Engineer: How does an antibody grip a mostly helical patch where small and greasy side chains sit among charged ones? That is the problem on this stress protein from Paenibacillus.

The target sequence is: MYEHLVLLKVKDSFTAEQREETVKKALAFKEEVPGILGISAGVIETENPQHKQGFALALRLTFEDKQACLHYDAHPAHQAFLKEVGPYIEEIIIADYPF

The starting antibody Fv is: VH: QVQLPESGPRLVKPSETLSLTCSVSGESDPSLIYIDTWIRQHPGKGLEWIGNIYSNGLTFYSPSLKTRLTISIDTSKNQFYLRLNSATAADTAVYYCAREIREKNDYFGYLPVGMVWGQGTTVTVSS VL: DIVMTQSPLSLPVTPGEPASISCRSSQSLLWIGRYYYLDWYLQKPGQSPQLLIYLASNRASGVPDRFSGSGSGTYFTLKISRVEAEDVGVYYCMQDLQDPQTFGQGTKVEIK

A model of the two together, with the target as the first chain:
Amino acid sequence: MYEHLVLLKVKDSFTAEQREETVKKALAFKEEVPGILGISAGVIETENPQHKQGFALALRLTFEDKQACLHYDAHPAHQAFLKEVGPYIEEIIIADYPF
Amino acid sequence: QVQLPESGPRLVKPSETLSLTCSVSGESDPSLIYIDTWIRQHPGKGLEWIGNIYSNGLTFYSPSLKTRLTISIDTSKNQFYLRLNSATAADTAVYYCAREIREKNDYFGYLPVGMVWGQGTTVTVSS
Amino acid sequence: DIVMTQSPLSLPVTPGEPASISCRSSQSLLWIGRYYYLDWYLQKPGQSPQLLIYLASNRASGVPDRFSGSGSGTYFTLKISRVEAEDVGVYYCMQDLQDPQTFGQGTKVEIK
């Protein structure tokens, strides 16, 4: 199996409503993209600012294997999502690992 | 060496549907992402994006045309289509199909590296 | 919609001289804090547009090195170090950050 973790720091202009809509669109990947075994996404609620480091959104995708993760990266649903959200992203942290 | 010839009727009567086909030929590169696009140019004027379509059928439309516009794709024929309902004289233009290309980047994902354009076809809306 | 404003709209040139075209966007074209989604196209007389520059500063394959793009944020420039007769036509900037994709009004470059 293969894990894909994403943390997003977004502009203040990206409203709470837009953040919730982004989470919903990310969760829909489960139905749109082959090879996703599990997904979670949410608005980060970490209280300690030193732990949160200003990050606002988190995504976790579990794939069948690394190849499924690579296909997700190129998938039209993911590409359209990035075009929609990308203008508001200030920083991205990605962690990919097999397990 | 991608070619994107546009085809369809060159004269459309007002209130009727403007319909065009883009036939895509040439070798495709499986390492690239393609997003198929319609753009038009009114007589003596600049370029106007109409909309695009992803290979999975996901579409995005210009807000000014959205209520009259349908873009569709047939990947088995390597074709994508434009339908613009309720045509008026304001729809007279050269219509281009184009293919946006995205490449894998060492830093992050896929990045747009421009579009390849067809030769364009003139459509006149007149009685 | 992101509004793209080009200047000048008409640019008469003498071959061998430099030329410069500017493009201003109504908002930043920055994507993920790193890339500017700004392209430059040339439409030669009687032809469809052809790509010159992508991501603000990258020359497309086969484009001569006399063409260069620069800029950041909301202001971008296309420069031609030595204009040639074949460079006549209408130059467009385009943003690819948000749908609808939008173009500048065009800059017509012609020989004096």

Analyst: It has to cover the nonpolar surface while accommodating the charges. Every structure and outcome here is computed, with nothing measured. HC and LC mark the antibody's heavy and light chains, each numbered sequentially, and each step is compared with the parent, the best design so far.

Engineer: Is HC R102L, in CDR-H3, likely to make the binder stickier?

Analyst: Yes, likely stickier, and it becomes the parent. The arginine hydrogen-bonds to target Q79 but puts a positive charge near target K83. Leucine only grazes Q79, and relief of that repulsion may outweigh the lost bond. Backbone hydrogen bonds also appear from LC I32 to target G86 and from LC G33 to target I89.

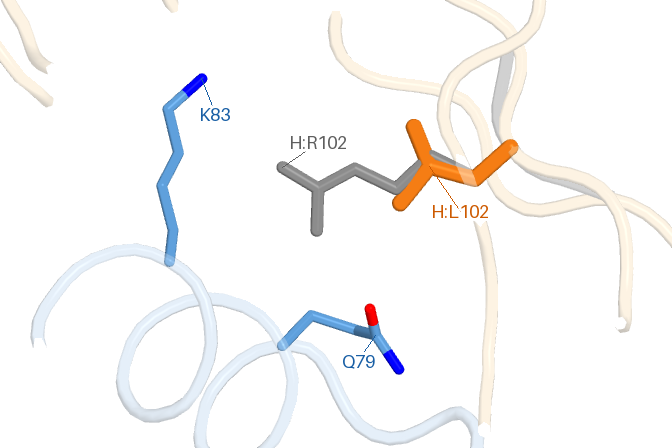
HC R102L near target Q79 and K83, with the old side chain gray, the new one orange and target residues blue. Here and below, any dashes link polar atoms that lie close in one sampled model; the discussion ignores those that don't recur across predictions.

Engineer: Does LC I32V, in CDR-L1, leave binding intact?

Analyst: Yes, essentially untouched in the prediction, so the parent stays. Valine keeps the backbone bond to target G86 and the packing on I89 and I92, and also rests against G86. Isoleucine's extra carbon seems dispensable.

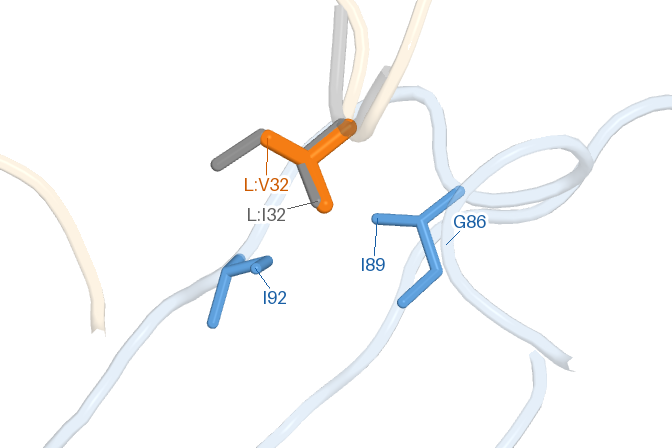
LC I32V with target G86, I89 and I92.

Engineer: What is the net effect of HC I33Y, in CDR-H1?

Analyst: A large predicted loss in binding. Isoleucine sits against target A74 and Q79, whereas tyrosine hardly reaches either. The bigger ring probably cannot settle where the compact branched chain fits.

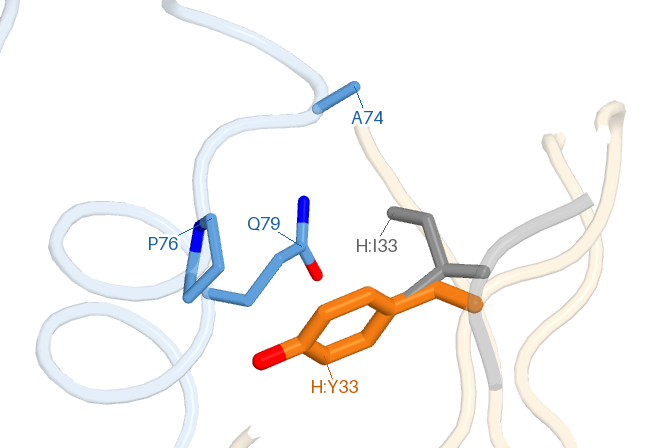
HC I33Y with target A74, P76 and Q79.

Engineer: How's binding affected by HC F108H, in CDR-H3?

Analyst: Negatively, in the model. Phenylalanine covers target L82, I92 and I94, a hydrophobic patch spanning helix and strand. Histidine keeps only a faint contact with I92, and its smaller, polar ring is presumably a poor partner for those side chains.

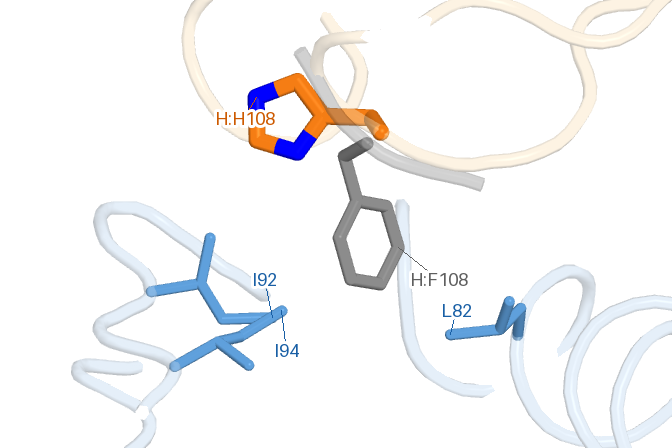
HC F108H with target L82, I92 and I94.

Engineer: Does HC Y54T, in CDR-H2, make the association less stable?

Analyst: Yes, it is predicted to be less stable. Tyrosine lies across target P76 and A80, while threonine holds only P76. HC L58 now leans on P76 too, but apparently cannot replace the ring's coverage.

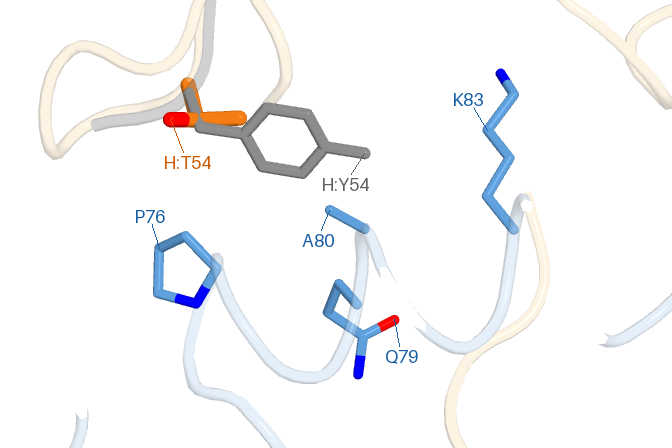
HC Y54T with target P76, Q79, A80 and K83.

Engineer: Is HC Y107L, in CDR-H3, likely to make it stickier?

Analyst: No, likely less sticky. Tyrosine only brushes target I92, and leucine has no lasting target contact, though HC Y54 gains packing on target Q79. Such small changes don't readily explain the loss; the ring may support the loop beside HC F108.

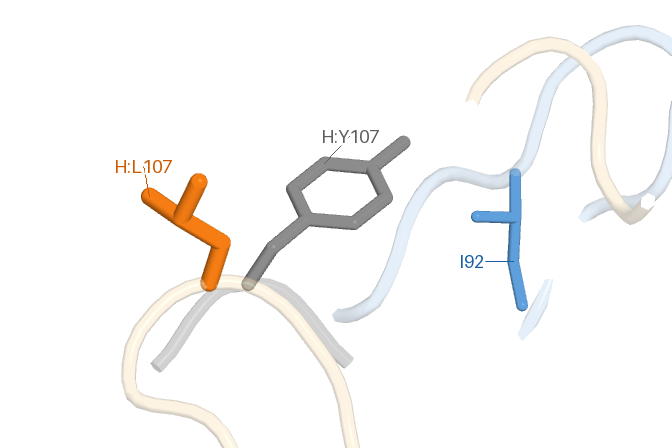
HC Y107L with target I92.

Engineer: Does LC L30S, in CDR-L1, leave binding intact?

Analyst: No, it is expected to impair binding severely. Both residues merely skim target P87, so the contacts don't account for it. Leucine may brace the loop that presents LC W31 and I32.

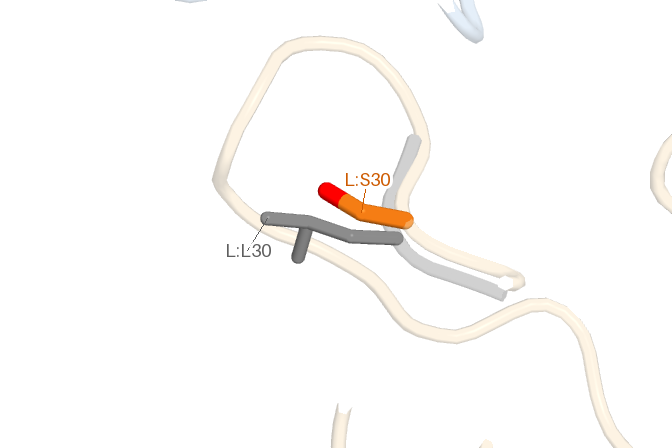
LC L30S, with no target residue close enough to be drawn.

Engineer: What is the net effect of HC I33Y/E100Q, in CDR-H1 and CDR-H3?

Analyst: A large computed loss. Tyrosine packs on target A74 but gives up Q79, and glutamine loses the glutamate's marginal contact with target K83. HC I33Y is very costly alone, so this says little about E100Q itself.

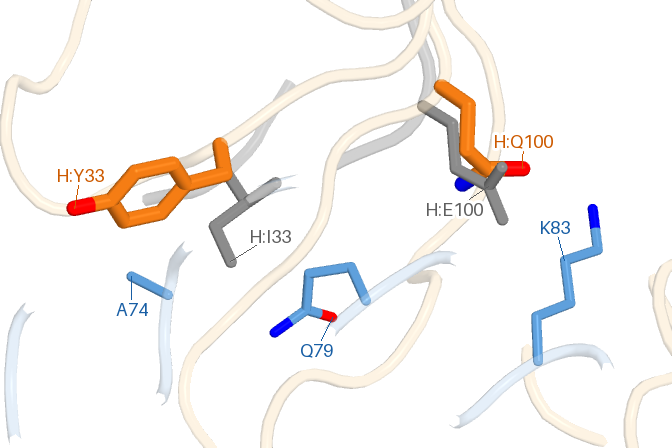
HC I33Y/E100Q with target A74, Q79 and K83.

Engineer: How's binding affected by HC Y110S, in CDR-H3?

Analyst: Very negatively, as predicted. Tyrosine spreads over target D73, A74 and Q79, while serine scarcely meets D73 and Q79. A new salt bridge from HC E100 to target K83 does not rescue it, suggesting that the ring's broad packing is worth more.

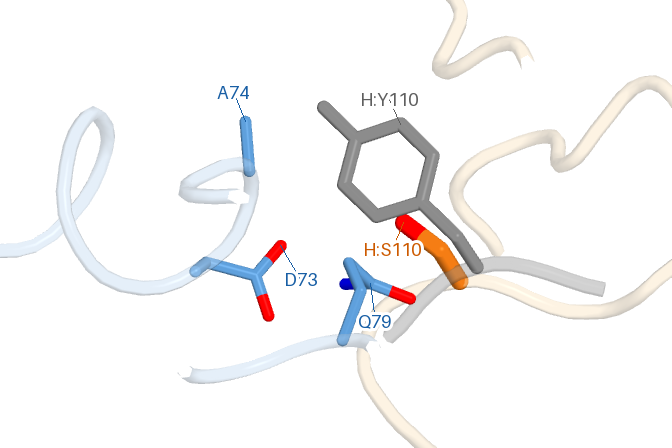
HC Y110S with target D73, A74 and Q79.

Engineer: Does HC Y54G/L58I, both in CDR-H2, make the association less stable?

Analyst: Yes, much less stable in the model. Glycine abandons the tyrosine's contacts with target P76 and A80. At HC 58, light contact shifts from target P76 and A80 to P76 and A77. Losing the ring is a plausible cause, but the two mutations are not separated.

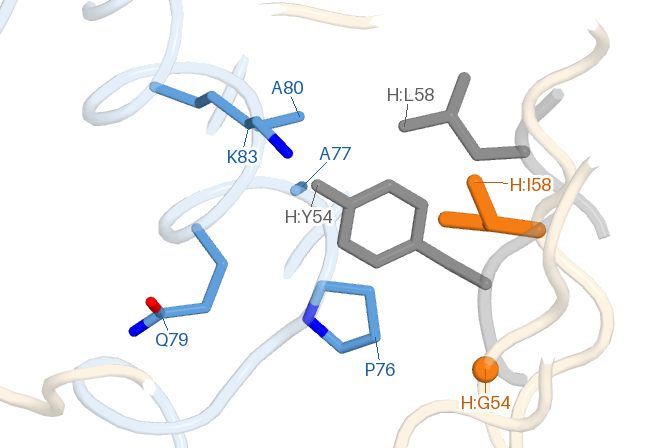
HC Y54G/L58I with target P76, A77, Q79, A80 and K83.

Engineer: Is LC I32Y likely to make it stickier?

Analyst: No, likely far less sticky. Tyrosine lies against target E91 and I92, losing both the packing on I89 and the backbone bond to G86. Since valine is tolerated, the ring's bulk probably pushes the loop out of position.

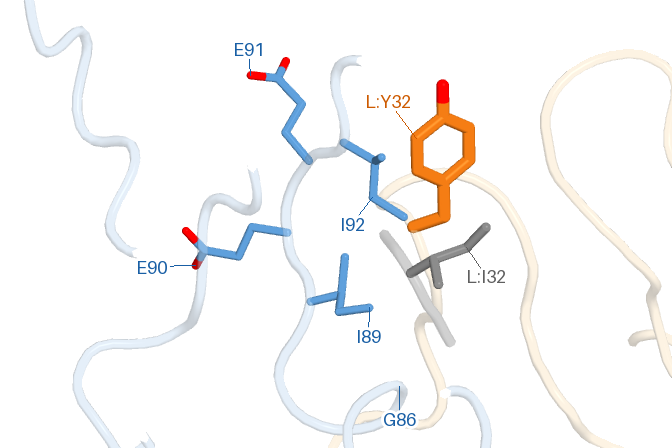
LC I32Y with target G86, I89, E90, E91 and I92.

Engineer: Does HC Y54I leave binding intact?

Analyst: No, predicted binding suffers badly. Isoleucine retains target P76 but not A80. Farther off, LC W31 loses its hydrogen bond and packing with target L82, and LC I32 its backbone bond to G86. Greasiness alone seems insufficient; the flat ring may help seat the whole antibody.

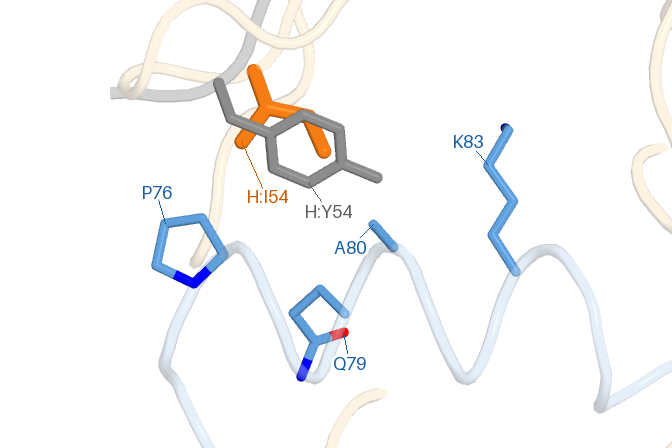
HC Y54I with target P76, Q79, A80 and K83.

Engineer: What is the net effect of HC L102Q?

Analyst: A net loss in modelled binding. Both side chains just graze target Q79, so the contacts offer no explanation. Glutamine is also uncharged, which suggests that leucine's nonpolar character matters beyond removing arginine's charge.

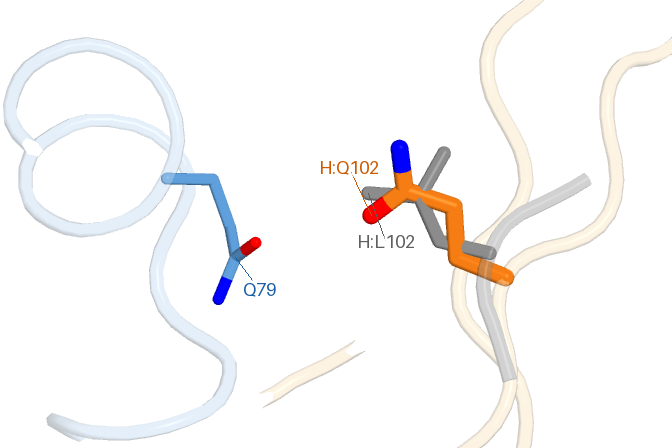
HC L102Q with target Q79.

Engineer: How's binding affected by HC F108M/LC L30Y?

Analyst: Negatively, by a wide computed margin. Methionine keeps target I92 and I94 but loses L82, while tyrosine, like leucine, only skims target P87. LC D99 gains packing on target K83, but the backbone bond from LC G33 to target I89 goes. Either mutation, or both, could be responsible.

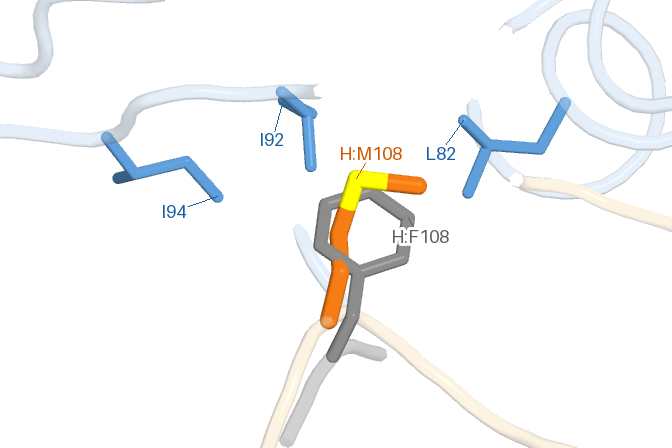
HC F108M/LC L30Y with target L82, I92 and I94.

Engineer: Does HC Y54D/LC D96R make the association less stable?

Analyst: Yes, far less stable by prediction. Aspartate at HC 54 hardly touches target P76, and both this position and HC F60 lose target A80. In CDR-L3, LC D96 has a salt bridge and a backbone hydrogen bond to target K83; arginine keeps neither and brings a like charge. Both changes look unfavorable, but their shares are unknown.

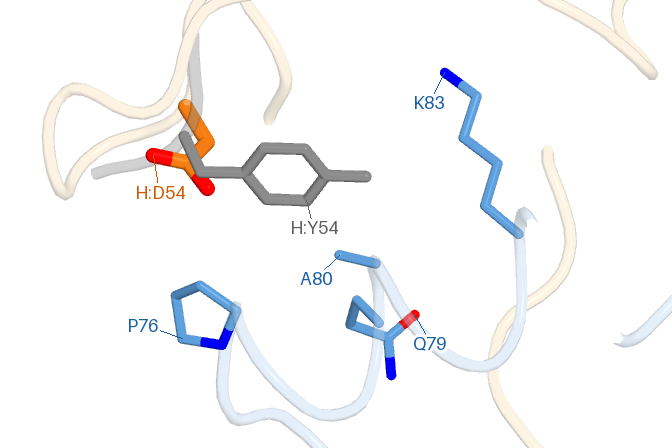
HC Y54D/LC D96R with target P76, Q79, A80 and K83.

Engineer: Is HC S55N, in CDR-H2, likely to make it stickier?

Analyst: No, likely unchanged, so the parent still carries only HC R102L. Serine and asparagine both make glancing contact with target P76, and this rim position seems to accept either small polar residue.

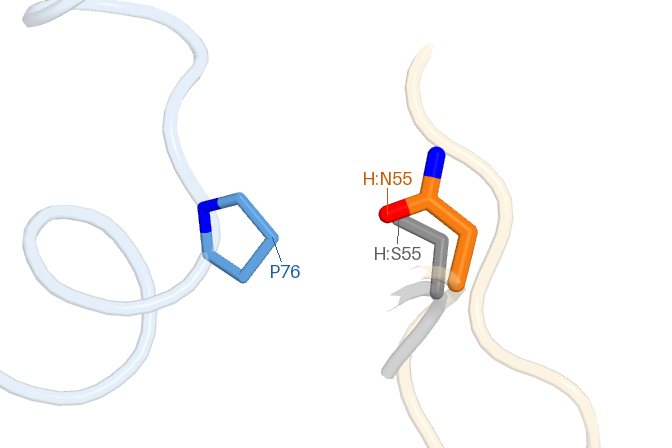
HC S55N with target P76.

Engineer: Does HC P112A, in CDR-H3, leave binding intact?

Analyst: Yes, and it is predicted to improve it, so it joins the parent. Neither residue has a lasting target contact. However, HC L102 now packs on target Q79, while LC D99 loses its salt bridge to target K83. Removing proline's backbone constraint may let the loop settle more closely.

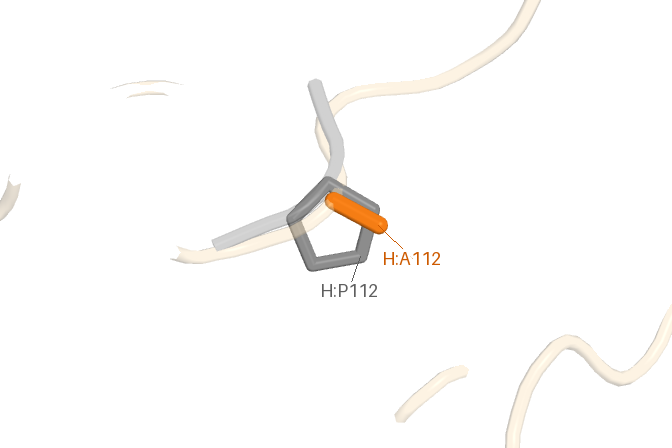
HC P112A, with no target residue close enough to be drawn.

Engineer: What is the net effect of LC W31F/D99S, in CDR-L1 and CDR-L3?

Analyst: A net gain in predicted binding, and both are kept. Phenylalanine gives up tryptophan's hydrogen bond to the backbone of target L82 but still covers L82, G86 and P87. Serine drops the aspartate's now marginal contact with target K83. Those polar contacts appear expendable, though the contacts don't explain the gain, and neither mutation can be credited alone.

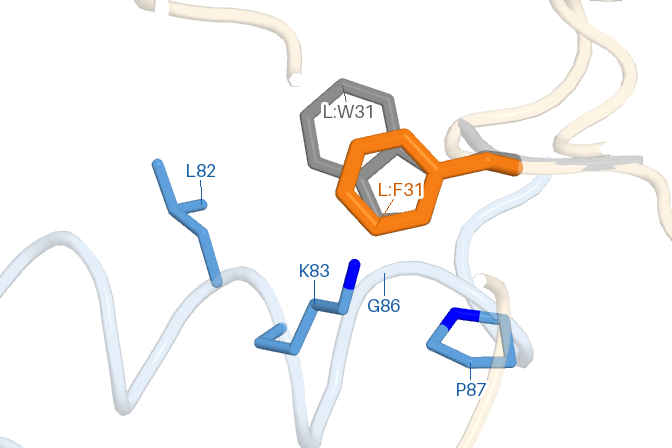
LC W31F/D99S with target L82, K83, G86 and P87.

Engineer: Which design is best overall?

Analyst: The one combining HC R102L/P112A with LC W31F/D99S. It is predicted to bind far better than the start, and its modelled interface has high confidence.

Its sequence is: VH: QVQLPESGPRLVKPSETLSLTCSVSGESDPSLIYIDTWIRQHPGKGLEWIGNIYSNGLTFYSPSLKTRLTISIDTSKNQFYLRLNSATAADTAVYYCAREILEKNDYFGYLAVGMVWGQGTTVTVSS VL: DIVMTQSPLSLPVTPGEPASISCRSSQSLLFIGRYYYLDWYLQKPGQSPQLLIYLASNRASGVPDRFSGSGSGTYFTLKISRVEAEDVGVYYCMQDLQSPQTFGQGTKVEIK

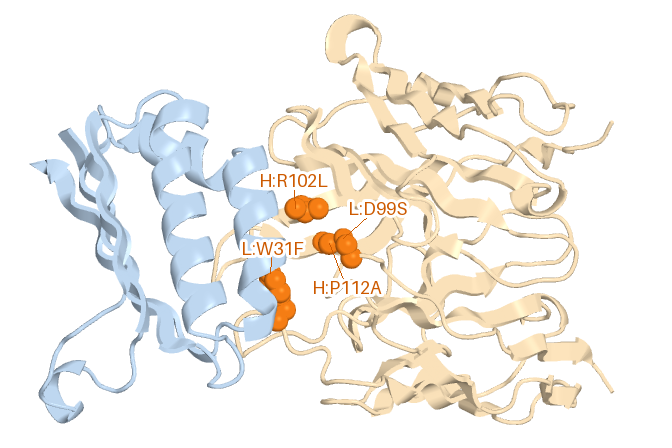
The whole final complex, with the target pale blue, the binder pale orange and side chains that differ from the start as orange spheres.

Engineer: So what does this target want from a binder?

Analyst: The predictions favor aromatic rings over its exposed packing surfaces: HC Y54 on target P76, Q79 and A80, HC Y110 on target D73, A74 and Q79, HC F108 on target L82, I92 and I94, and LC F31 on target L82, G86 and P87. They favor compact branched residues at HC 33 and LC 32, with the backbone of LC 32 and 33 bonded to target G86 and I89.

Near target Q79 and K83, leucine is preferred at HC 102. Salt bridges persist from LC D96 to target K83 and from HC K104 to target D73, although neither is tested alone. Residues with little or no target contact matter too: the models favor keeping LC L30 and HC Y107, and alanine over proline at HC 112.

They argue against tyrosine at HC 33 or LC 32, against smaller or more polar replacements for the heavy chain's packing rings, and probably against positive charge beside target K83.